The target is a cyclic nucleotide-binding domain-containing protein from Micrococcales.

Target sequence: MDRSVDSLDVDIALLRKVPMLRPLPLPSIEQLARGLEPVAVPAGSAVFTQGDVGDRYYVIASGDADVVGDGRVVATLGPGEGFGEIALLRRTRRTASVVARSPLELQSLGSEHFLPVVLGYTPSATEAASTVEDLLHRYEPTEPHGEPPPPAP

Starting binder: SNYWREFEIETSLREMEEEFKDEEVSIEEKAFEVLALFLIFGILAIEEEGNEKIEKLRKRALKLLKKLEKKIKKKAKKQ

In silico complex, binder last:
């Protein structure tokens, strides 16, 4: 049975607003959209707290949220903005809290849906050494204002 | 704009700089952290030209990358 096509189109449009996700080809963005899980967060409640173990990426469908680091508001996020990717990409604890300023409607993705689309591989120890040398050549200071290297496939 | 992530990136760099001093953190863990950070820079930096704070953080990350390369080469020579 086909889940609502209108709902999938709305989810794809939301994901396309996120700069990190915007360039993804349609099959990839569709795959992310199918993994979305809606979350509602009341005003004043934390989506997550700095120092928490976290494994989900979030995109704001409606409402506003504060990013709080070391006890101070460092940013405010609104619809079409995503957050929470750093803990997933580093496989570490949350670097900041995200707190609902107004009632939030979020779309969330587990790391098992997010990481394969954004990353594509897990290097071995030997491959890590080779990859470090490749990264060093890409990010040498001789190009301080140059273009970033292309994302890994 | 990407400048709002400055806090999270700087926090990550501080943690990684301290981890690099810790000899009990494996070289493999250090390598993974550096790779992830540079992937984040690649993703986040594409459309925010001229962000001096992000560029300063990138230069700090490059120092960690060079330290990691030296550690990898030193370990390979011992074996």
């Amino acid at each position: 049975m086909d889940r609502s096509v209108d709902s999938l189109d709305v989810d794809i449009a939301l994901l396309r607003k996120v700069p990190m996700l915007r360039p993804l080809p349609l099959p990839s963005i569709e795959q992310l959209a199918r993994g979305l899980e809606p979350v509602a967060v009341p005003a004043g409640s934390a989506v997550f707290t700095q120092g928490d173990v976290g494994d989900r990426y979030y995109v704001i469908a409606s409402g506003d949220a504060d990013v709080v680091g070391d006890g101070r508001v460092v940013a405010t996020l609104g619809p079409g903005e995503g957050f929470g990717e750093i803990a997933l990409l580093r496989r570490t604890r949350r670097t900041a809290s995200v707190v609902a300023r107004s009632p939030l409607e979020l779309q969330s993705l587990g790391s098992e849906h997010f990481l394969p689309v954004v990353l594509g591989y897990t290097p071995s120890a030997t491959e890590a050494a080779s990859t470090v040398e490749d990264l060093l050549h890409r990010y040498e200071p001789t190009e301080p204002h140059g273009e970033p290297p292309p994302p890994a496939p | 704009s990407n400048y709002w992530r400055e806090f999270e990136i700087e926090t990550s760099l501080r943690e990684m700089e301290e981890e690099f001093k810790d000899e009990e953190v494996s070289i493999e863990e250090k390598a993974f952290e550096v790779l992830a950070l540079f992937l984040i820079f690649g993703i986040l930096a594409i459309e925010e030209e001229g962000n001096e704070k992000i560029e300063k953080l990138r230069k700090r990350a490059l120092k960690l990358l060079k330290k990691l390369e030296k550690k990898i080469k030193k370990k390979a020579k011992k074996q």

Every structure here, and every gain, loss or tie, is a computed estimate rather than a measurement.

## Round 1

What does p.Leu35Lys/p.Ile40Val do in the binder's second helix?

It is predicted to diminish binding relative to the starting design, which remains the baseline. Ile40 originally rests against target Ile86, Leu89 and Arg90, while Leu35 grazes target Val132. The variant cannot be placed reliably; a smaller side chain at 40 or a charge at 35 could be responsible.

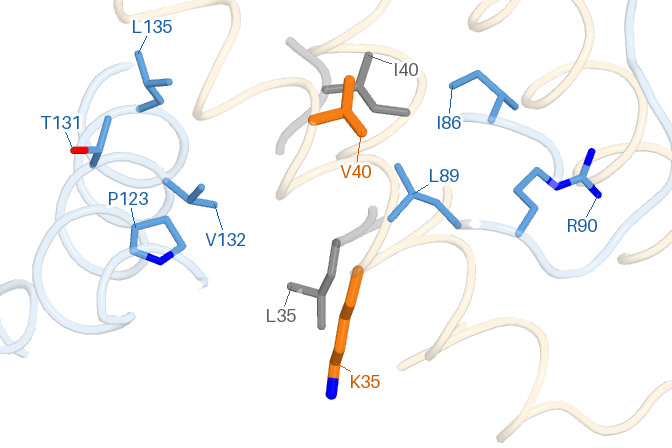
The p.Leu35Lys/p.Ile40Val swaps, with old side chains gray, new ones orange, and target residues including Ile86, Arg90 and Val132 blue. Dashes in these pictures mark polar contacts in a single prediction; the text goes by what most predictions agree on, which may be fewer bonds.

## Round 2

How does p.Trp4Met/p.Arg5Ile fare, where the opening loop meets helix 1?

It comes out behind in the prediction, with no dependable binding arrangement. In the baseline, Trp4 contacts target Val67, Ala75 and Leu77, and Arg5 pairs with target Glu85 and hydrogen-bonds to the Gly82 backbone. An isoleucine side chain can make neither polar link, which may explain the loss.

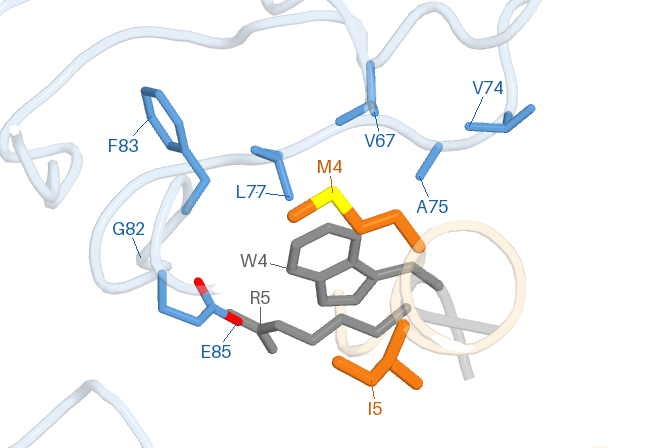
The p.Trp4Met/p.Arg5Ile swaps beside target Val67, Leu77, Gly82 and Glu85.

## Round 3

What follows from p.Phe7Leu/p.Phe38Lys, in helices 1 and 2?

This is a much poorer predicted binder, and its placement is uncertain. Phe7 had lain against target Gly69, Asp70 and Val74, while Phe38 had no consistent partner. Either the lost rings or the added charge may matter.

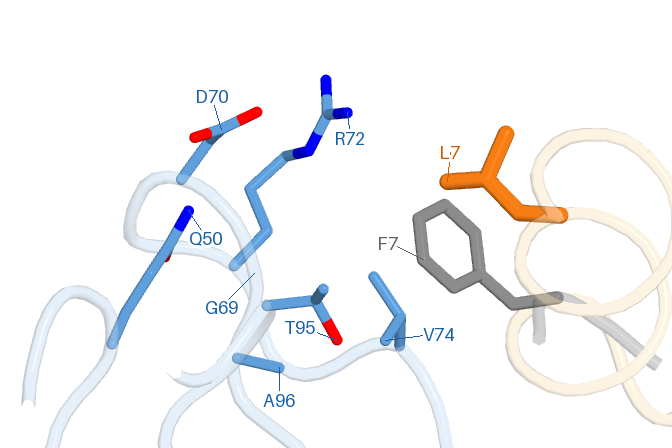
The p.Phe7Leu swap near target Gly69, Asp70 and Val74.

## Round 4

Does p.Met16Ile/p.Leu35Gly, in helices 1 and 2, help or hurt?

It is predicted to boost binding and becomes the baseline. Ile16 meets target Arg90 as methionine did, and position 35 still only brushes target Val132. The binder shifts on the target, but these contacts do not explain the gain.

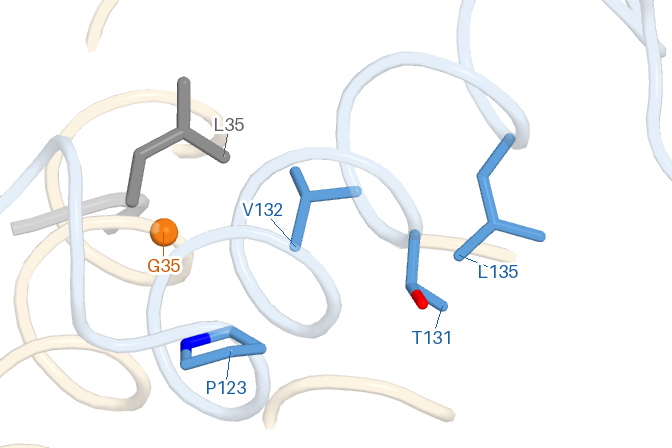
The p.Leu35Gly swap with target Thr131, Val132 and Leu135.

## Round 5

Where does p.Phe38Leu/p.Ile72Lys, in helices 2 and 3, leave the design?

It is about level in the prediction, so the baseline stays. Position 38 leaves target Ala128, and position 72 keeps target Leu135 but drops Leu136 and Tyr139. As the binder moves, helix 3 sheds further contacts, perhaps offset by a hydrogen bond gained between Ser12 and target Arg90.

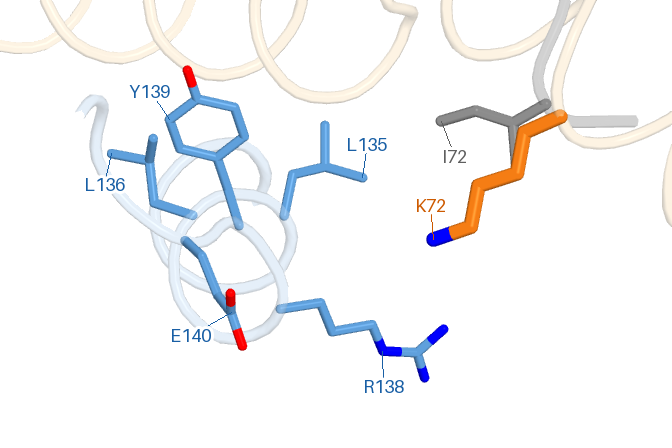
The p.Ile72Lys swap beside target Leu135, Leu136 and Tyr139.

## Round 6

What is the effect of p.Glu33Gln/p.Ile72Leu, also in helices 2 and 3?

The pair comes out ahead in the prediction and is kept. Glu33's salt bridge to target Arg90 gives way to Gln33 hydrogen bonds with that residue, including its backbone. Unlike a carboxylate, an amide can donate to a backbone carbonyl, a possible advantage. Leu72 retains only Leu136 among isoleucine's target partners, and neither swap can be credited alone.

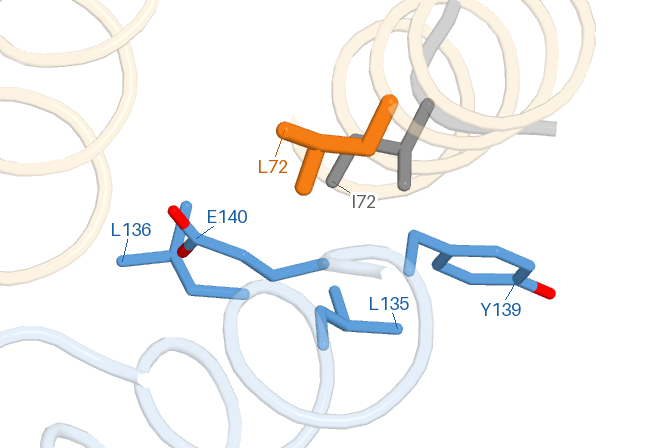
The p.Ile72Leu swap near target Leu135, Leu136 and Tyr139.

## Round 7

How does p.Ala31Gly/p.Leu72Ala, in the same helices, compare?

It falls far behind in the prediction. Both old side chains lean on target Leu136; afterward, Gly31 only skims target Val132 and Leu136, and Ala72 meets target Tyr139 instead. Trimming both probably leaves this hydrophobic patch poorly covered, and glycine may loosen the helix.

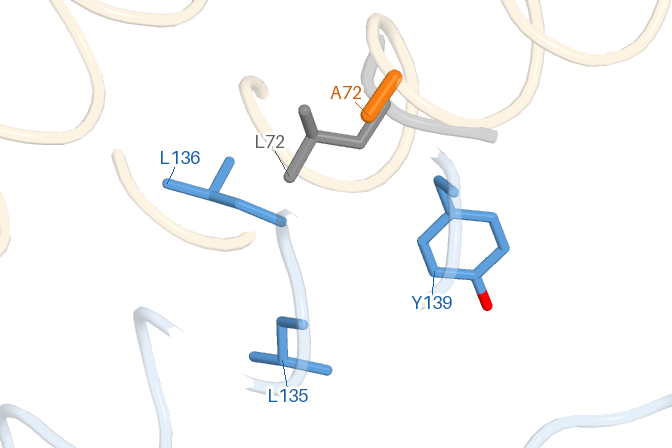
The p.Leu72Ala swap with target Leu135, Leu136 and Tyr139.

## Round 8

What happens with p.Phe7Met/p.Ala36Val, in helices 1 and 2?

The swaps are predicted to diminish binding sharply. Position 7 loses target Val74, and position 36 moves from target Arg90 to Leu89. The binder resettles, making some new contacts but breaking Arg5's salt bridge to target Glu85. Branched valine may crowd the interface, or flexible methionine may be a poor substitute for a flat ring.

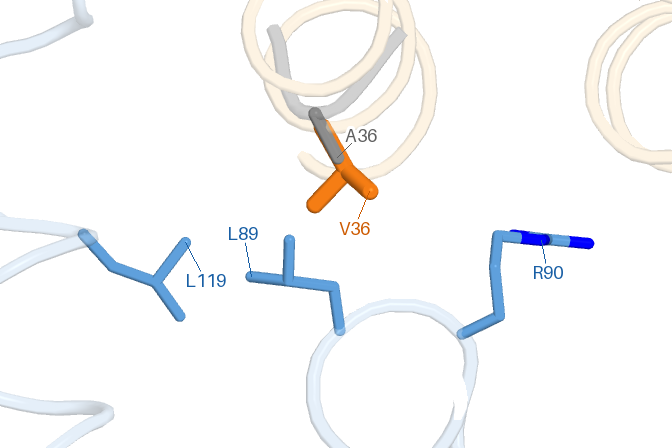
The p.Ala36Val swap near target Leu89, Arg90 and Leu119, with the old binder overlaid on the new pose.

## Round 9

What comes of p.Leu39Ile/p.Ile46Gln, in helix 2 and the following loop?

The result is a better predicted binder and the new baseline. Leu39 contacted target Ala125, whereas Ile39 also reaches target Leu119 and Ala129. Position 46 stays marginal, and Glu47 loses its salt bridge to target Arg22. Broader hydrophobic packing is a plausible cause, though Gln46 may contribute.

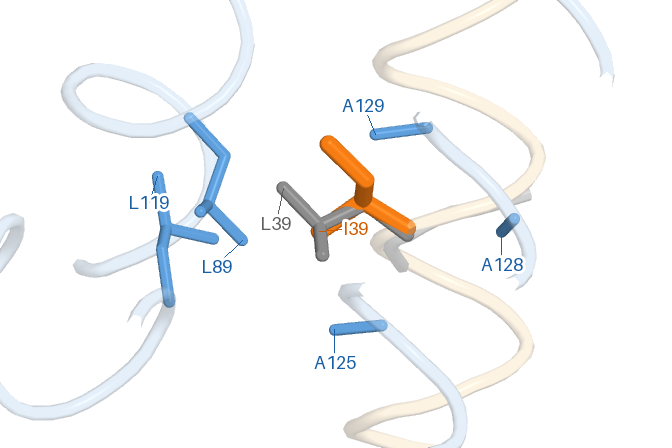
The p.Leu39Ile swap among target Leu119, Ala125 and Ala129.

## Round 10

How does p.Phe20Leu/p.Glu47Met do, in helix 1 and the loop after helix 2?

It comes out far behind in the prediction, with no trustworthy placement. Neither original residue touches the target consistently in the baseline, so contacts offer no explanation. The binder's own fold might be affected.

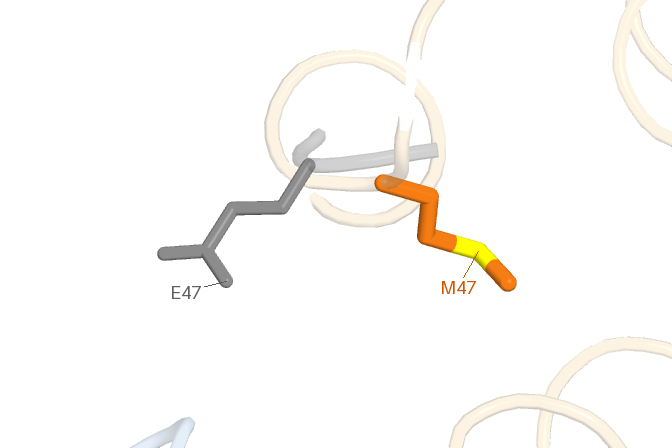
The p.Glu47Met swap overlaid on the earlier pose, with no target residue close enough to draw.

## Round 11

What does p.Gln33Ala/p.Ile39Ser do within helix 2?

It makes a much poorer predicted binder. Ala33 cannot form glutamine's hydrogen bonds to target Arg90. Small, polar Ser39 merely grazes target Leu119, where isoleucine covered Leu119, Ala125 and Ala129. Binder Glu29 also loses its salt bridge to target Arg91, so polar and hydrophobic losses probably combine.

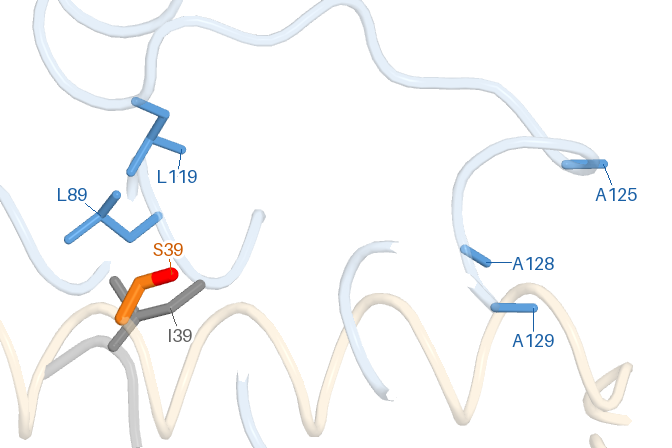
The p.Ile39Ser swap among target Leu119, Ala125 and Ala129.

## Round 12

How does p.Trp4Met/p.Phe38Leu fare, in the opening loop and helix 2?

It is predicted to boost binding, and both swaps carry forward. Met4 gives up tryptophan's packing against target Val67, Ala75, Leu77 and Phe83, only brushing Ala75 and Thr76. Leu38 keeps target Ala128 and adds Thr131, perhaps fitting that helix better. Since Met4 is tolerated here, losing Arg5 looks the likelier problem in round 2, although the baselines differ.

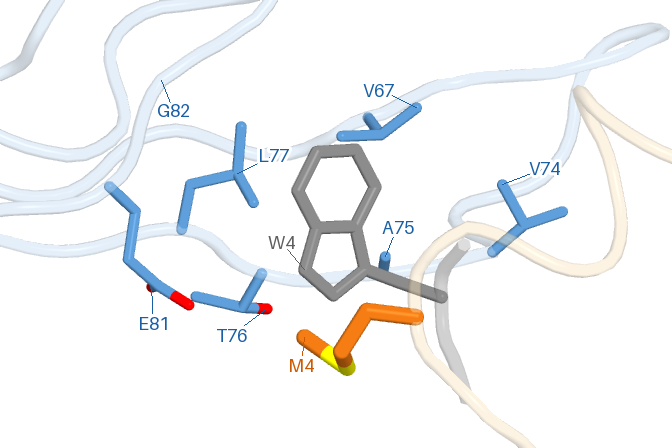
The p.Trp4Met swap near target Val67, Ala75, Thr76 and Leu77.

## Round 13

What follows from p.Phe32Leu/p.Glu69Phe, in helices 2 and 3?

Binding is predicted to diminish greatly. Phe32 lay along target Arg90 and Arg91, but leucine hardly reaches Arg91. Phe69 keeps target Leu135 while forfeiting glutamate's salt bridge to target Arg138 and hydrogen bond to Tyr139. Binder Glu19 also loses its pairing with target Arg90. Either swap could account for the drop.

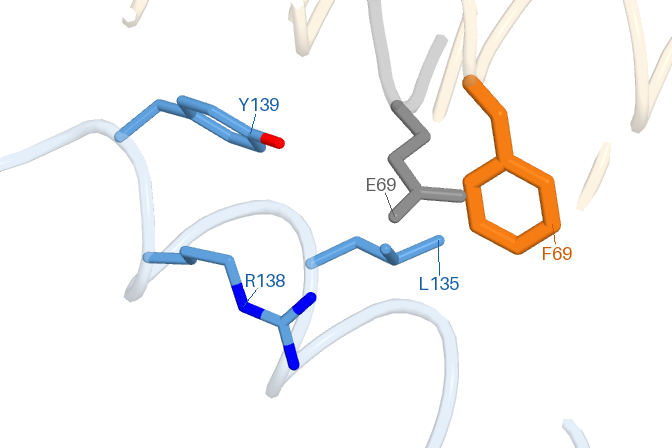
The p.Glu69Phe swap beside target Leu135, Arg138 and Tyr139.

## Round 14

Does p.Leu72Tyr/p.Ala76Val, in helix 3, help or hurt?

It comes out behind in the prediction. Tyr72 holds target Leu136 and Tyr139 but loses Leu135, while position 76 stays on target Tyr139. Binder Leu68 picks up target Leu135 as binder Leu65 leaves it and Thr131, suggesting that the added bulk disturbs how the helix sits.

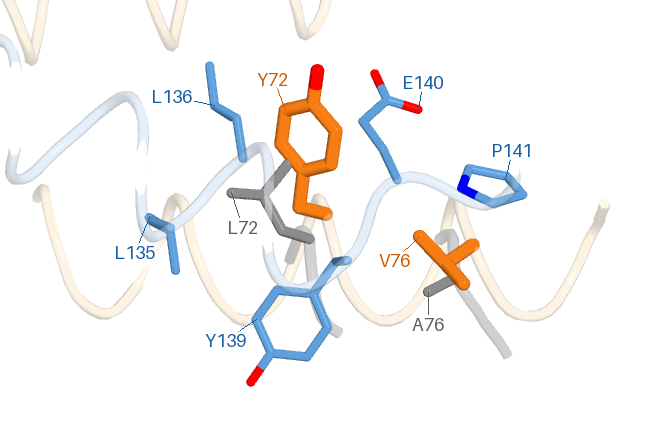
The p.Leu72Tyr/p.Ala76Val swaps with target Leu135, Leu136 and Tyr139.

## Round 15

What is the effect of p.Phe7Tyr/p.Ile43Met, in helices 1 and 2?

The variant is a poorer predicted binder. Tyr7 gains a hydrogen bond to target Asp70 but loses contact with Ala96. Met43 keeps target Met20 and Ala125 and adds Val118, while binder Leu44 trades target Ile86 for Met20. The new contacts may not repay the cost of burying a hydroxyl or ordering a flexible chain.

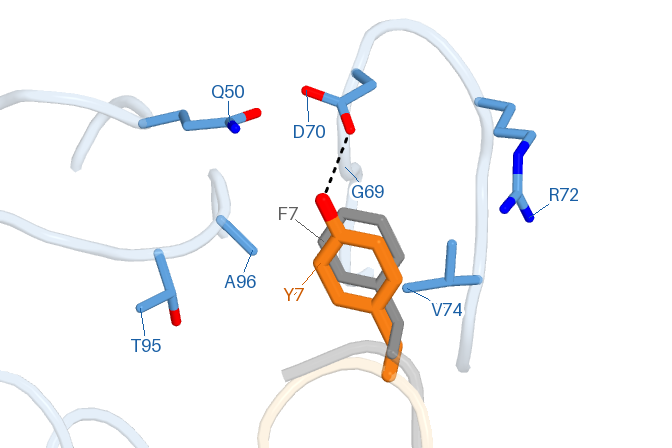
The p.Phe7Tyr swap near target Gly69, Asp70, Val74 and Ala96.

## Round 16

How does p.Phe32Asn/p.Glu69Phe, in helices 2 and 3, compare?

It lands far behind in the prediction. Asn32 loses the ring's contacts with target Arg90 and Arg91. Phe69 touches target Leu135 and Tyr139 but lacks glutamate's polar links. As in round 13, both positions change together, so their effects cannot be separated.

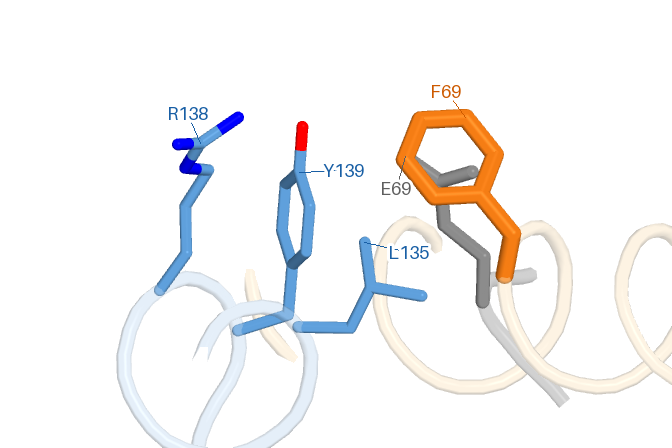
The p.Glu69Phe swap with target Leu135, Arg138 and Tyr139.

## What the predictions favor

The best design carries p.Trp4Met/p.Met16Ile/p.Glu33Gln/p.Leu35Gly/p.Phe38Leu/p.Leu39Ile/p.Ile46Gln/p.Ile72Leu. It is a far better predicted binder than the start, with a confidently modelled interface.

Final binder: SNYMREFEIETSLREIEEEFKDEEVSIEEKAFQVGALLIIFGILAQEEEGNEKIEKLRKRALKLLKKLEKKLKKKAKKQ

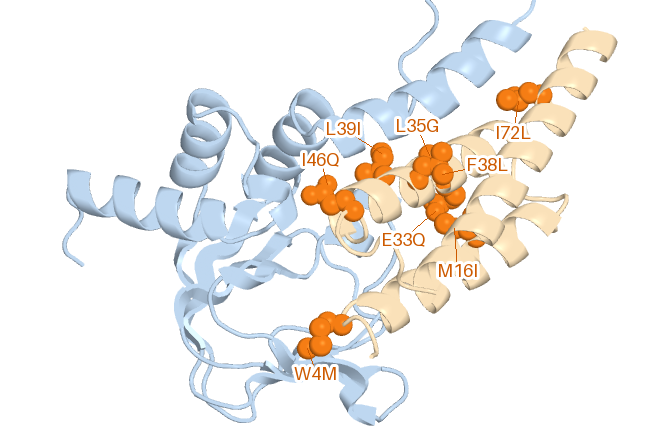
The final complex, with the target pale blue, the binder pale orange and side chains that differ from the start as orange spheres.

The predictions favor surrounding target Arg90 with acidic binder residues at 15 and 19, a hydrogen-bonding amide at 33, an aromatic ring at 32, small alanine at 36 and isoleucines at 16 and 40. Nearby, they favor binder Arg5 opposite target Glu85, and binder Phe7 against target Val74 and Ala96.

Along the target's stretch from Leu119 to Tyr139, aliphatic binder side chains are preferred: Ala31, Leu38, Ile39, Ile43 and Leu72. Binder Glu69 adds polar links to target Arg138 and Tyr139.

The predictions argue against removing these polar partners, replacing the phenylalanines at 7 and 32, shrinking 31, 39, 40 or 72, and adding bulk at 36 or 72. Because every swap comes paired with another, each single-position preference remains an inference.